# Side-chain changes in a minibinder for a plasmid activator protein

The target is the plasmid replication, integration and excision activator from Actinomycetota.

Target sequence: MAIPRRIPIAFADAFPNGAYVLGVEQSNDFEKSRPGSPPVQERDRDSNLPMWVVRIMDADPTARTAELKVKIAAETAPVMPDPIPGTPFRPVELVDVLVIPWVDSNGSRPKQMFALRASGLRPAPPAAGRRNSGAAA

Starting binder sequence: SEEELRERFRRKYRRLKRYLKRRMKHASPEEAEEYRLALRYFKLRLRAVLRALRGGYDFEGERRRFYADYDNFFRFLRRRR

Folding the sequences together gives this model.
């Protein structure tokens, strides 16, 4: 038996208070990018789709890790929803979230790290997402 | 210069932070949580624009988003109460 390298997790379990999208940018391939030339966008090894980095903010105001980066393989850039009027906040859900554990050995002791992948973004319900992480419970 | 831009971005953030902290003193618990999230949001926006200024990716895009979000949110706050 082998534990998979990419572990599915439900969005609601990872972000019980929801998330806000901060930005979407190309995930560039350092190995193929050259100074003075346009950056070369990374492609997913399995699907050959272009890779994007989506920055999100945890909507839990007490969260210790406020900002997370999520890689998404998609033909076009994931679309950010409009902000809630009067705020900069853009509520989203991540579709098909995968957690990828890795160990950062750059220090005196190893640190367990987690990378995030998803298949897409979708707008979160505005009323349900604000305080409604446990509405059914 | 780069140093002047850094200080300008930091100054705008500090102004917003002071303003939100004052409003928190009289805010409902729900409003106070919203203001904490807004401060966290703009701290992340500040980090992004400063990182981009240091030779990061897409400085102009980060600069425009910082000012647009700042101006829109601060203008909205002034009309509230």
């Amino acid at each position: 038996m082998a534990i998979p390298r990419r572990i599915p997790i439900a969005f609601a379990d990872a972000f019980p208070n929801g998330a806000y999208v901060l930005g979407v940018e190309q995930s560039n391939d350092f190995e193929k990018s050259r100074p003075g030339s346009p950056p070369v966008q990374e492609r997913d090894r399995d699907s050959n789709l272009p890779m994007w980095v989506v920055r999100i903010m945890d909507a839990d105001p007490t969260a210790r890790t406020a900002e997370l980066k999520v890689k998404i393989a998609a033909e076009t850039a994931p679309v950010m929803p409009d902000p809630i009027p009067g705020t900069p906040f853009r509520p989203v859900e991540l579709v098909d979230v995968l957690v990828i554990p890795w160990v950062d050995s750059n220090g005196s002791r190893p640190k367990q790290m987690f990378a995030l992948r998803a298949s897409g973004l979708r707008p979160a319900p505005p009323a349900a997402g604000r305080r409604n992480s446990g509405a059914a419970a | 210069s780069e140093e002047e831009l850094r200080e300008r971005f930091r100054r705008k953030y500090r102004r917003l932070k002071r303003y939100l902290k004052r409003r928190m003193k009289h805010a409902s618990p729900e409003e106070a949580e919203e203001y904490r999230l807004a401060l966290r949001y703009f701290k992340l926006r500040l980090r992004a624009v400063l990182r981009a200024l240091r030779g990061g990716y897409d400085f102009e895009g980060e600069r425009r988003r910082f000012y647009a979000d700042y101006d829109n949110f601060f203008r909205f706050l002034r009309r509230r109460r």

All structures and binding outcomes here come from computation, and none from experiment.

## Design 1: E62D+F73R

E62D+F73R was predicted to weaken binding greatly, leaving no reliable docking position. In the parent, the starting binder, E62 on helix 3 formed a salt bridge with target R55, while F73 rested against target loop residues T87 and P88. Aspartate has less reach than glutamate, and arginine puts a charge where a ring met proline. Either could have been responsible.

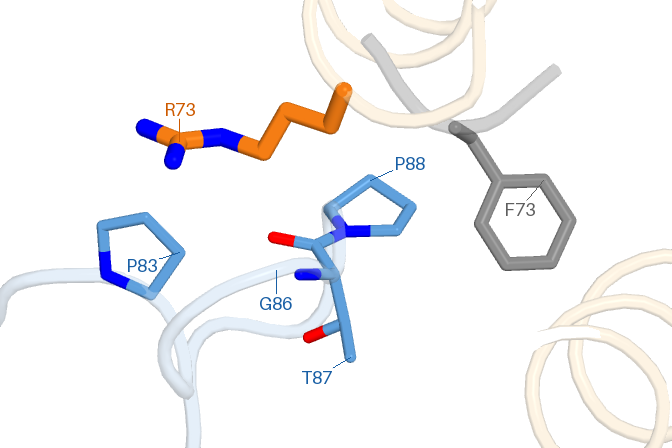
F73R near target G86, T87 and P88, with the old side chain in gray, the new one in orange and target residues in blue. Only one of the repeated predictions is pictured each time, with dashes for its possible hydrogen bonds; only those that persist from model to model count as bonds in the text.

## Design 2: R40Y+F76W

R40Y+F76W brought a large predicted loss. On binder helix 2, tyrosine kept arginine's contact with target M57 but left A66, and its backbone hydrogen bond went to target T65 instead of A63. Binder W76 met target T87 rather than G86. Contacts elsewhere with target P61, P88 and F89 disappeared, suggesting that the new rings disturbed the wider fit.

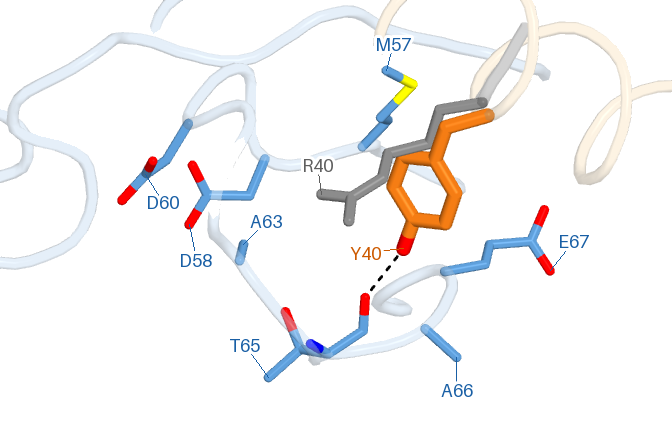
R40Y beside target M57, A63, T65 and A66.

## Design 3: R51H+D69N

With R51H+D69N, predicted binding fell sharply and the complex became uncertain. Binder R51 had been near the similarly charged target K69, so a mostly neutral histidine might have seemed helpful. Binder D69 had touched target P88, and asparagine is nearly the same shape. Those contacts offer little explanation for the loss.

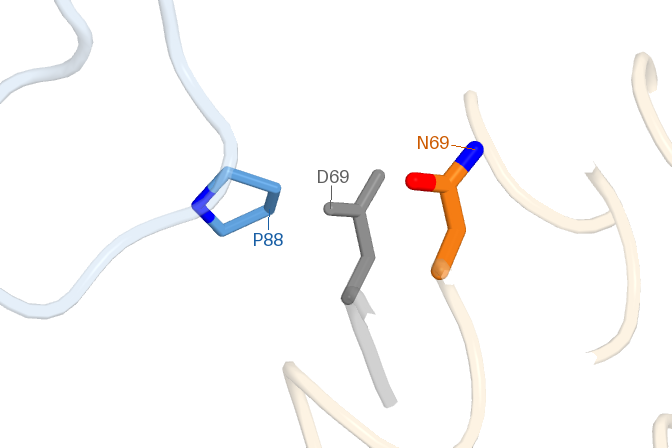
D69N next to target P88.

## Design 4: Y41K+F76I

Y41K+F76I was predicted to weaken binding severely, with no dependable placement of the binder. Its Y41 had occupied a hydrophobic patch formed by target L22, M57, P88 and F89. Burying a lysine charge there would probably be costly, although isoleucine also replaced the binder ring beside target G86.

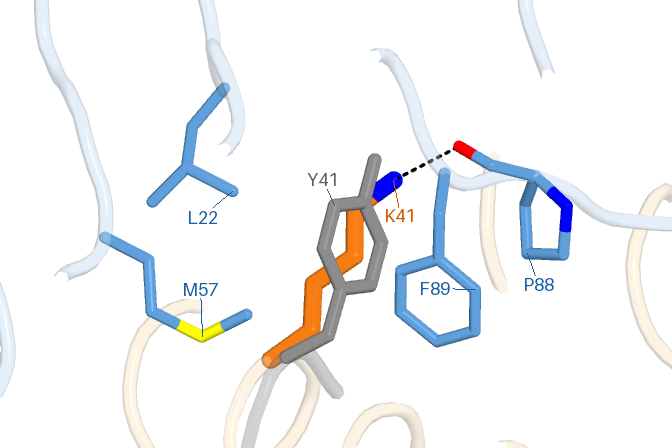
Y41K among target L22, M57, P88 and F89.

## Design 5: Y57F+F73L

A predicted loss followed Y57F+F73L. In a binder loop, F57 retained tyrosine's contact with target E25 and added Q26. Binder L73 held on to target P88 but no longer reached T87, and other contacts with target G86, P88 and F89 vanished. A looser grip on that target loop is a plausible cause.

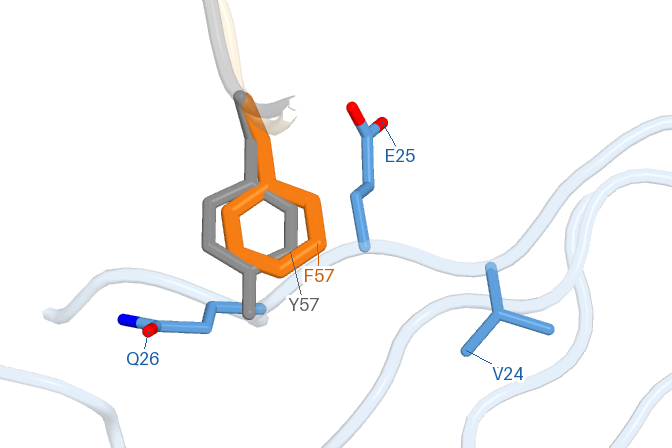
Y57F near target V24, E25 and Q26, with the old binder overlaid on the new pose.

## Design 6: L37P+R40V

L37P+R40V produced a large predicted loss and no trustworthy complex. Binder L37 had nestled against target M57, A59, P61 and F89, and R40 had hydrogen-bonded to the backbone of target A63. Proline tends to disrupt a helix, while valine's side chain cannot form hydrogen bonds, so both substitutions may have undermined this part of helix 2.

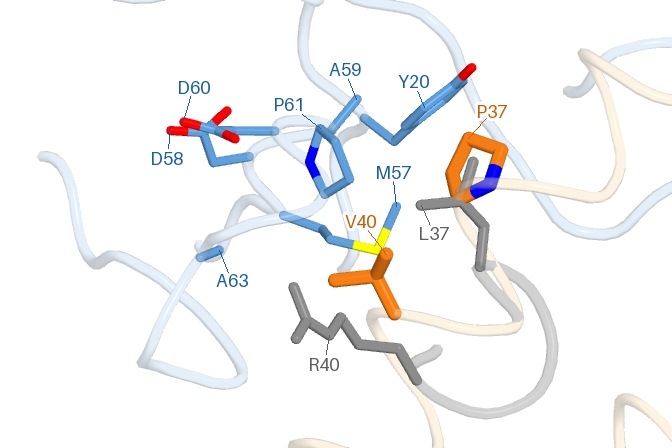
L37P+R40V facing target M57, A59, P61 and A63.

## Design 7: R45D+D69S

R45D+D69S was predicted to weaken binding substantially. Binder R45 had lain against target L22 and hydrogen-bonded to its backbone, despite the nearby positive charge of target R55. Aspartate made no lasting target contact, and binder S69 only grazed target P88. Removing the charge repulsion apparently could not compensate for the lost reach.

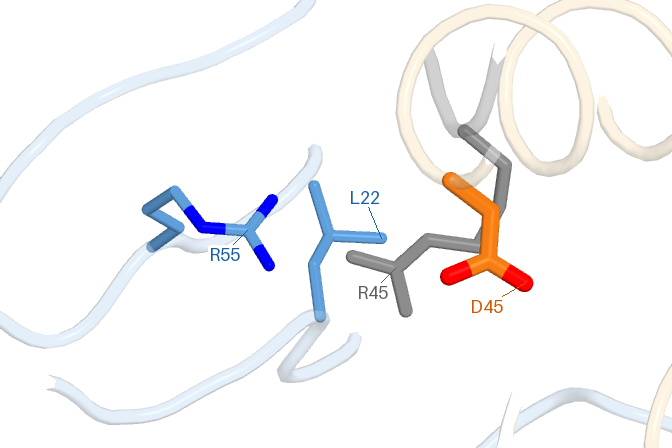
R45D near target L22 and R55.

## Design 8: R40K+Y41F

R40K+Y41F left predicted binding essentially unchanged, and the parent was retained. Binder F41 touched the same hydrophobic residues as tyrosine, suggesting that the hydroxyl was dispensable. Binder K40 left target A66 but stayed against M57 and hydrogen-bonded to the backbone of P61 and A63. Binder R51 also gained a salt bridge with target E67, with no net benefit.

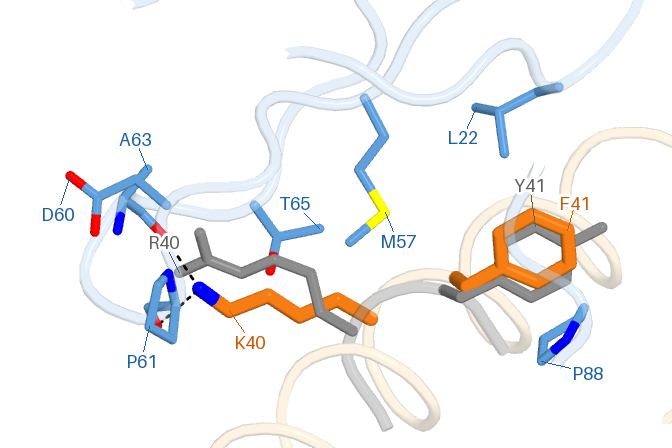
R40K+Y41F with target L22, M57, P61, A63 and P88.

## Design 9: R45K+D69K

For R45K+D69K the predicted loss was large, and the binder's position was unresolved. Lysine preserves the charge at binder position 45 but lacks the branched hydrogen-bonding group of the arginine that had engaged target L22. The other substitution reversed a charge beside target P88, so their effects could not be separated.

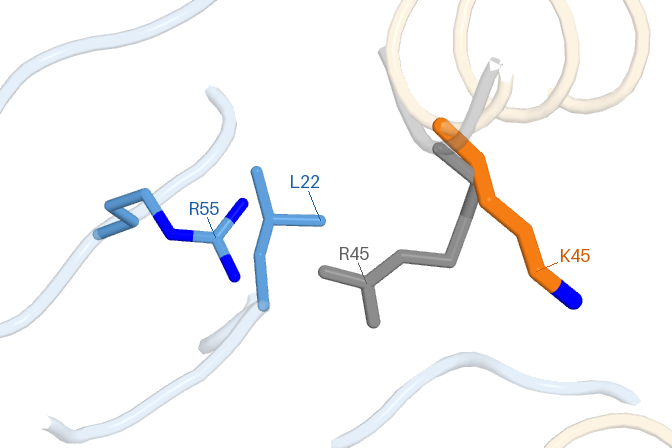
R45K near target L22 and R55, with the variant overlaid on the earlier design's pose.

## Design 10: F73L+F76W

F73L+F76W was predicted to weaken binding. As in design 5, binder L73 kept target P88 and lost T87. W76 merely brushed target G86 and T87, while binder L37 and F42 lost touch with target F89 and P88, respectively. Both designs containing F73L shed these contacts, hinting that its ring helped seat the loop.

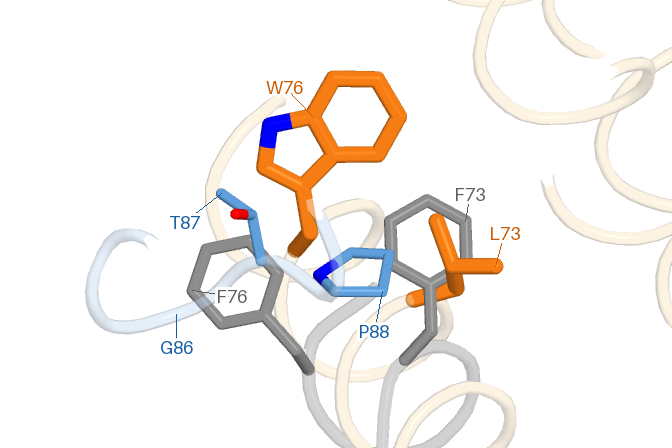
F73L+F76W along target G86, T87 and P88.

## Design 11: A38P+F42W

A38P+F42W came out about level in predicted binding and was not carried forward. Binder P38 met target F89 more fully than alanine had, and W42 preserved the contact with target P88. Binder R51 gained a salt bridge to target E67, but R45 lost its hydrogen bond to target L22. Gains and losses may have canceled, even with a proline in helix 2.

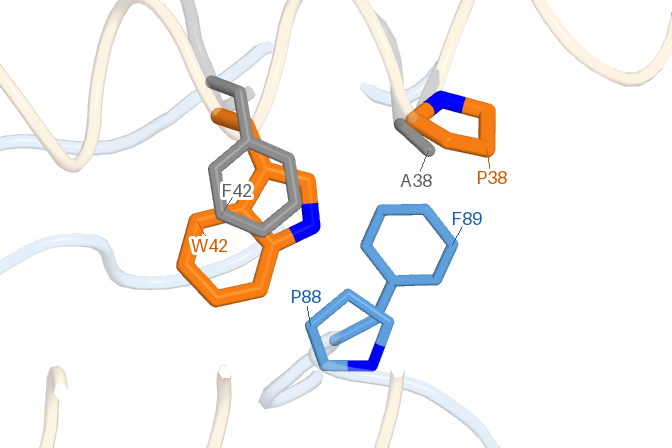
A38P+F42W beside target P88 and F89.

## Design 12: R45Y+Y57H

Predicted binding weakened markedly with R45Y+Y57H. Binder Y45 scarcely reached target L22 and lacked arginine's backbone hydrogen bond, whereas H57 still touched target E25. Binder L37 also separated from target M57, and D69 from target P88. The local damage pointed toward position 45, though that remains an inference.

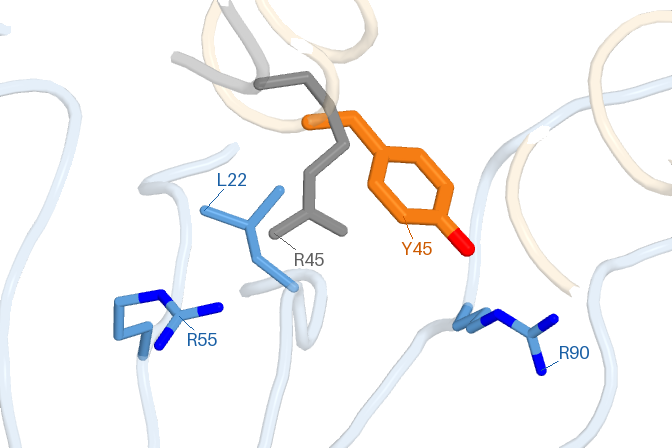
R45Y near target L22, R55 and R90.

## Design 13: M24I+F76W

M24I+F76W gave a predicted loss. Neither methionine nor isoleucine at position 24, on binder helix 1, made steady target contact, and W76 touched target G86 just as phenylalanine had. The contacts do not explain this result. Every design containing F76W had fared worse, but always with a second substitution.

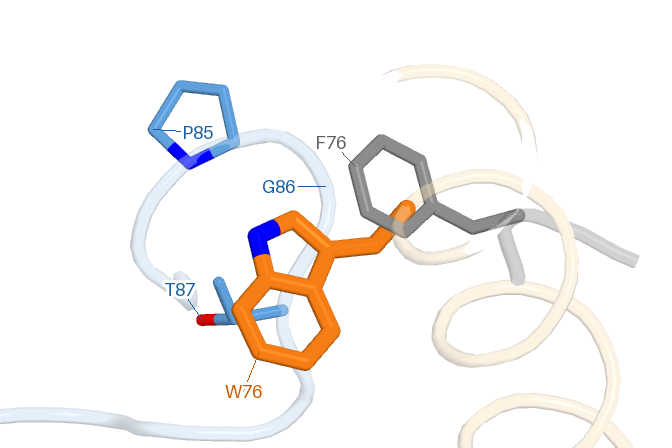
F76W next to target P85, G86 and T87.

## Design 14: Y41M+L44K

Y41M+L44K was predicted to weaken binding considerably. Binder M41 kept tyrosine's hydrophobic partners and added target Y20. Binder K44 formed a salt bridge with target E67 but abandoned leucine's contacts with M57 and A66, while binder L37 and R40 lost target P61 and A66, respectively. The new ion pair may have been poor compensation for hydrophobic packing and the loss of a rigid ring.

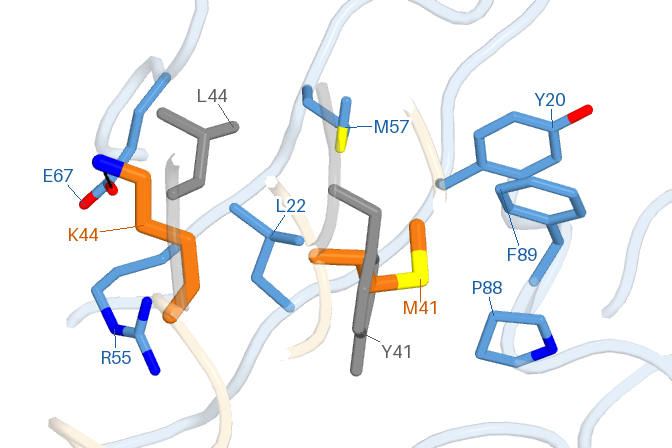
Y41M+L44K among target Y20, L22, M57, E67 and F89.

## Design 15: Y41M+D69L

Y41M+D69L led to a steep predicted loss, with no credible docked arrangement. The flexible methionine again replaced the binder ring between target L22, M57, P88 and F89. Leucine might seem a natural neighbor for target P88, but polar, positive and now hydrophobic replacements of binder D69 had all accompanied large losses.

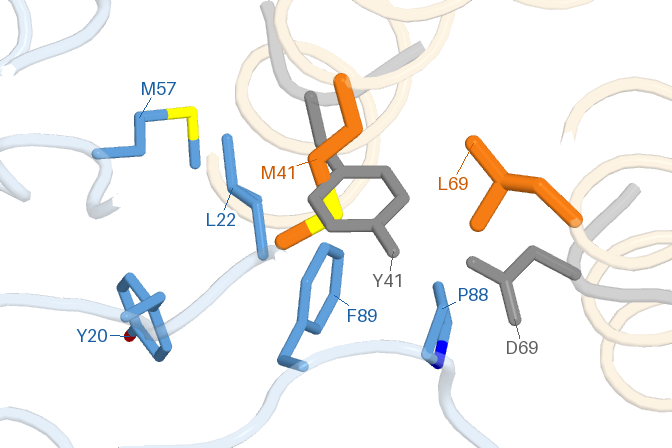
Y41M+D69L with target L22, M57, P88 and F89.

## Design 16: L37F+D58N

L37F+D58N was predicted to strengthen binding and became the new parent. Binder F37 kept target M57 and F89, trading A59 and P61 for the aromatic Y20. The pose shifted: binder R40 moved from target A63 and A66 toward P61, F73 reached target F89, and R51 formed a salt bridge with target E67.

A phenyl ring between Y20 and F89 plausibly suited this hydrophobic surface. Binder loop position 58 made no steady target contact before or after, but its contribution could not be excluded.

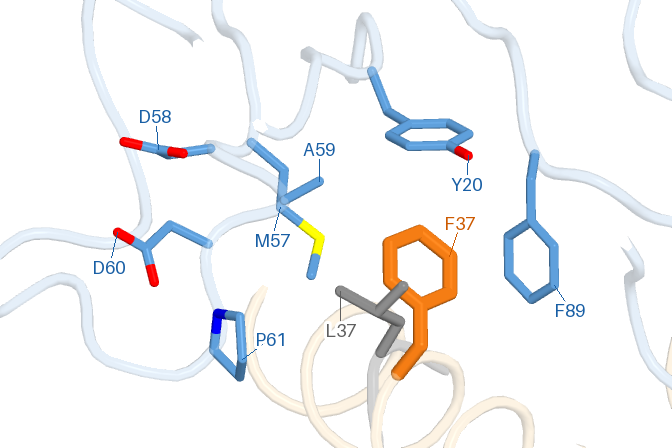
L37F among target Y20, M57, A59, P61 and F89.

## Design 17: E34L+N72I

Adding E34L+N72I to design 16 yielded a predicted gain, and both substitutions were carried forward. Binder N72 had only skimmed target G86, whereas I72 sat against T87 and P88. Binder position 34 exchanged a faint contact with target S133 for one with F89. Isoleucine's nonpolar coverage of the loop may explain the gain, even though binder Y41 lost target P88 and F76 lost target G86.

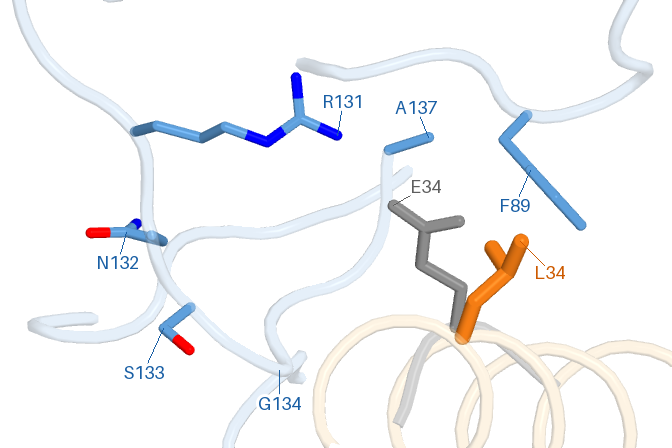
E34L near target F89, R131, S133 and G134.

## Design 18: Y57W+D69W

Y57W+D69W was predicted to weaken binding greatly relative to design 17, leaving the docking uncertain. In that parent, binder Y57 lay against target P39 and D69 against target P88. Tryptophan may have crowded either site, although bulk alone could not explain the earlier losses with smaller residues at position 69.

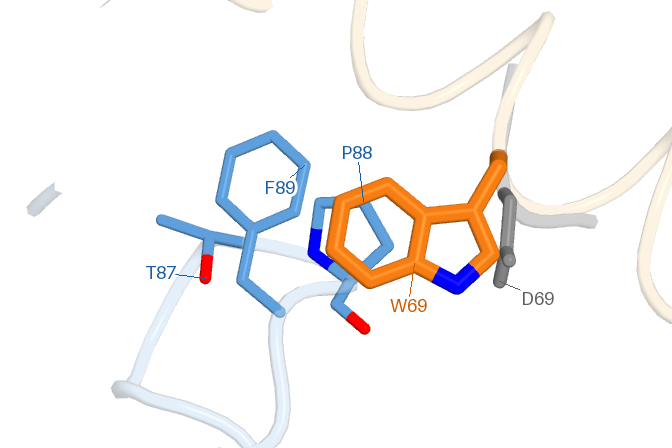
D69W near target T87, P88 and F89, with the variant overlaid on the earlier design's pose.

## Design 19: E30A+F37W

E30A+F37W caused a large predicted loss from design 17. Alanine removed binder E30's salt bridge with target R131. Binder W37 touched target M57 and A59 but lost Y20 and F89, and R40's backbone hydrogen bond moved from target A59 to D60. Tryptophan may have been too large for phenylalanine's niche, though the missing salt bridge could also have mattered.

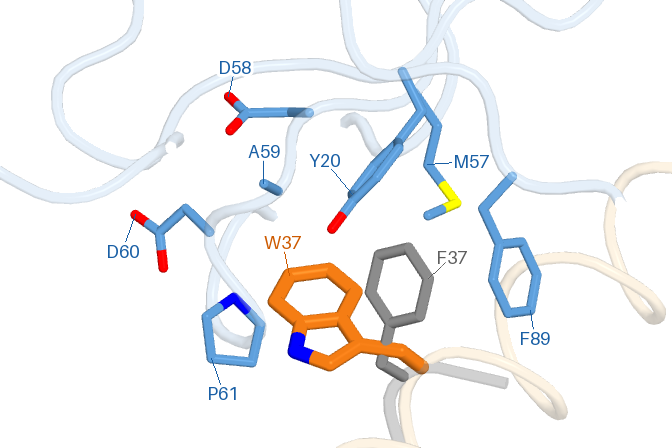
F37W with target Y20, M57, A59 and F89.

## The final binder

Design 17 was the best overall, carrying E34L+L37F+D58N+N72I. It was predicted to bind far more strongly than the starting binder, with a confidently modeled interface.

Final binder sequence: SEEELRERFRRKYRRLKRYLKRRMKHASPEEAELYRFALRYFKLRLRAVLRALRGGYNFEGERRRFYADYDIFFRFLRRRR

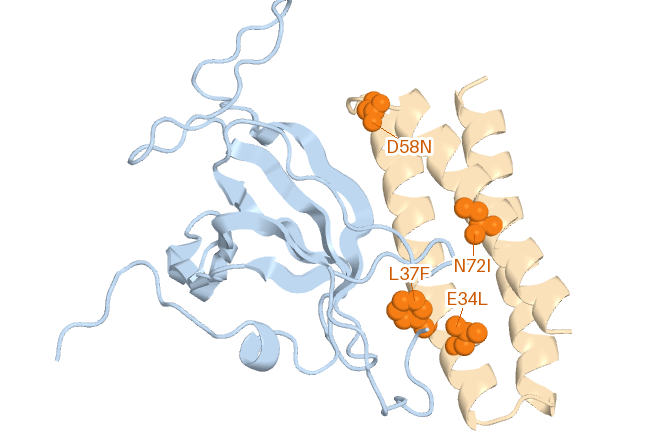
The final complex, with the target in pale blue, the binder in pale orange and side chains differing from the start as orange spheres.

## What this target wants from a binder

The predictions favored hydrophobic coverage of target strand residues Y20, L22 and M57 and the loop from T87 to F89. On binder helix 2, that meant phenylalanine at 37, tyrosine or phenylalanine at 41, and leucine at 44. On helix 3, isoleucine at 72 and phenylalanines at 73 and 76 covered the loop, with D69 beside target P88.

Around this core, the models favored long hydrogen-bond donors: arginine or lysine at binder position 40 and arginine at 45, each reaching target backbone. Binder E30, R51 and E62 supplied salt bridges to target R131, E67 and R55, respectively, while binder Y57 rested on target P39.

The predictions argued against charges at binder positions 41, 44 and 73, proline or tryptophan at 37, methionine at 41, leucine at 73, tryptophan at 76, and replacing R45, Y57 or D69. Because substitutions always came in pairs, these preferences remain inferences about individual positions.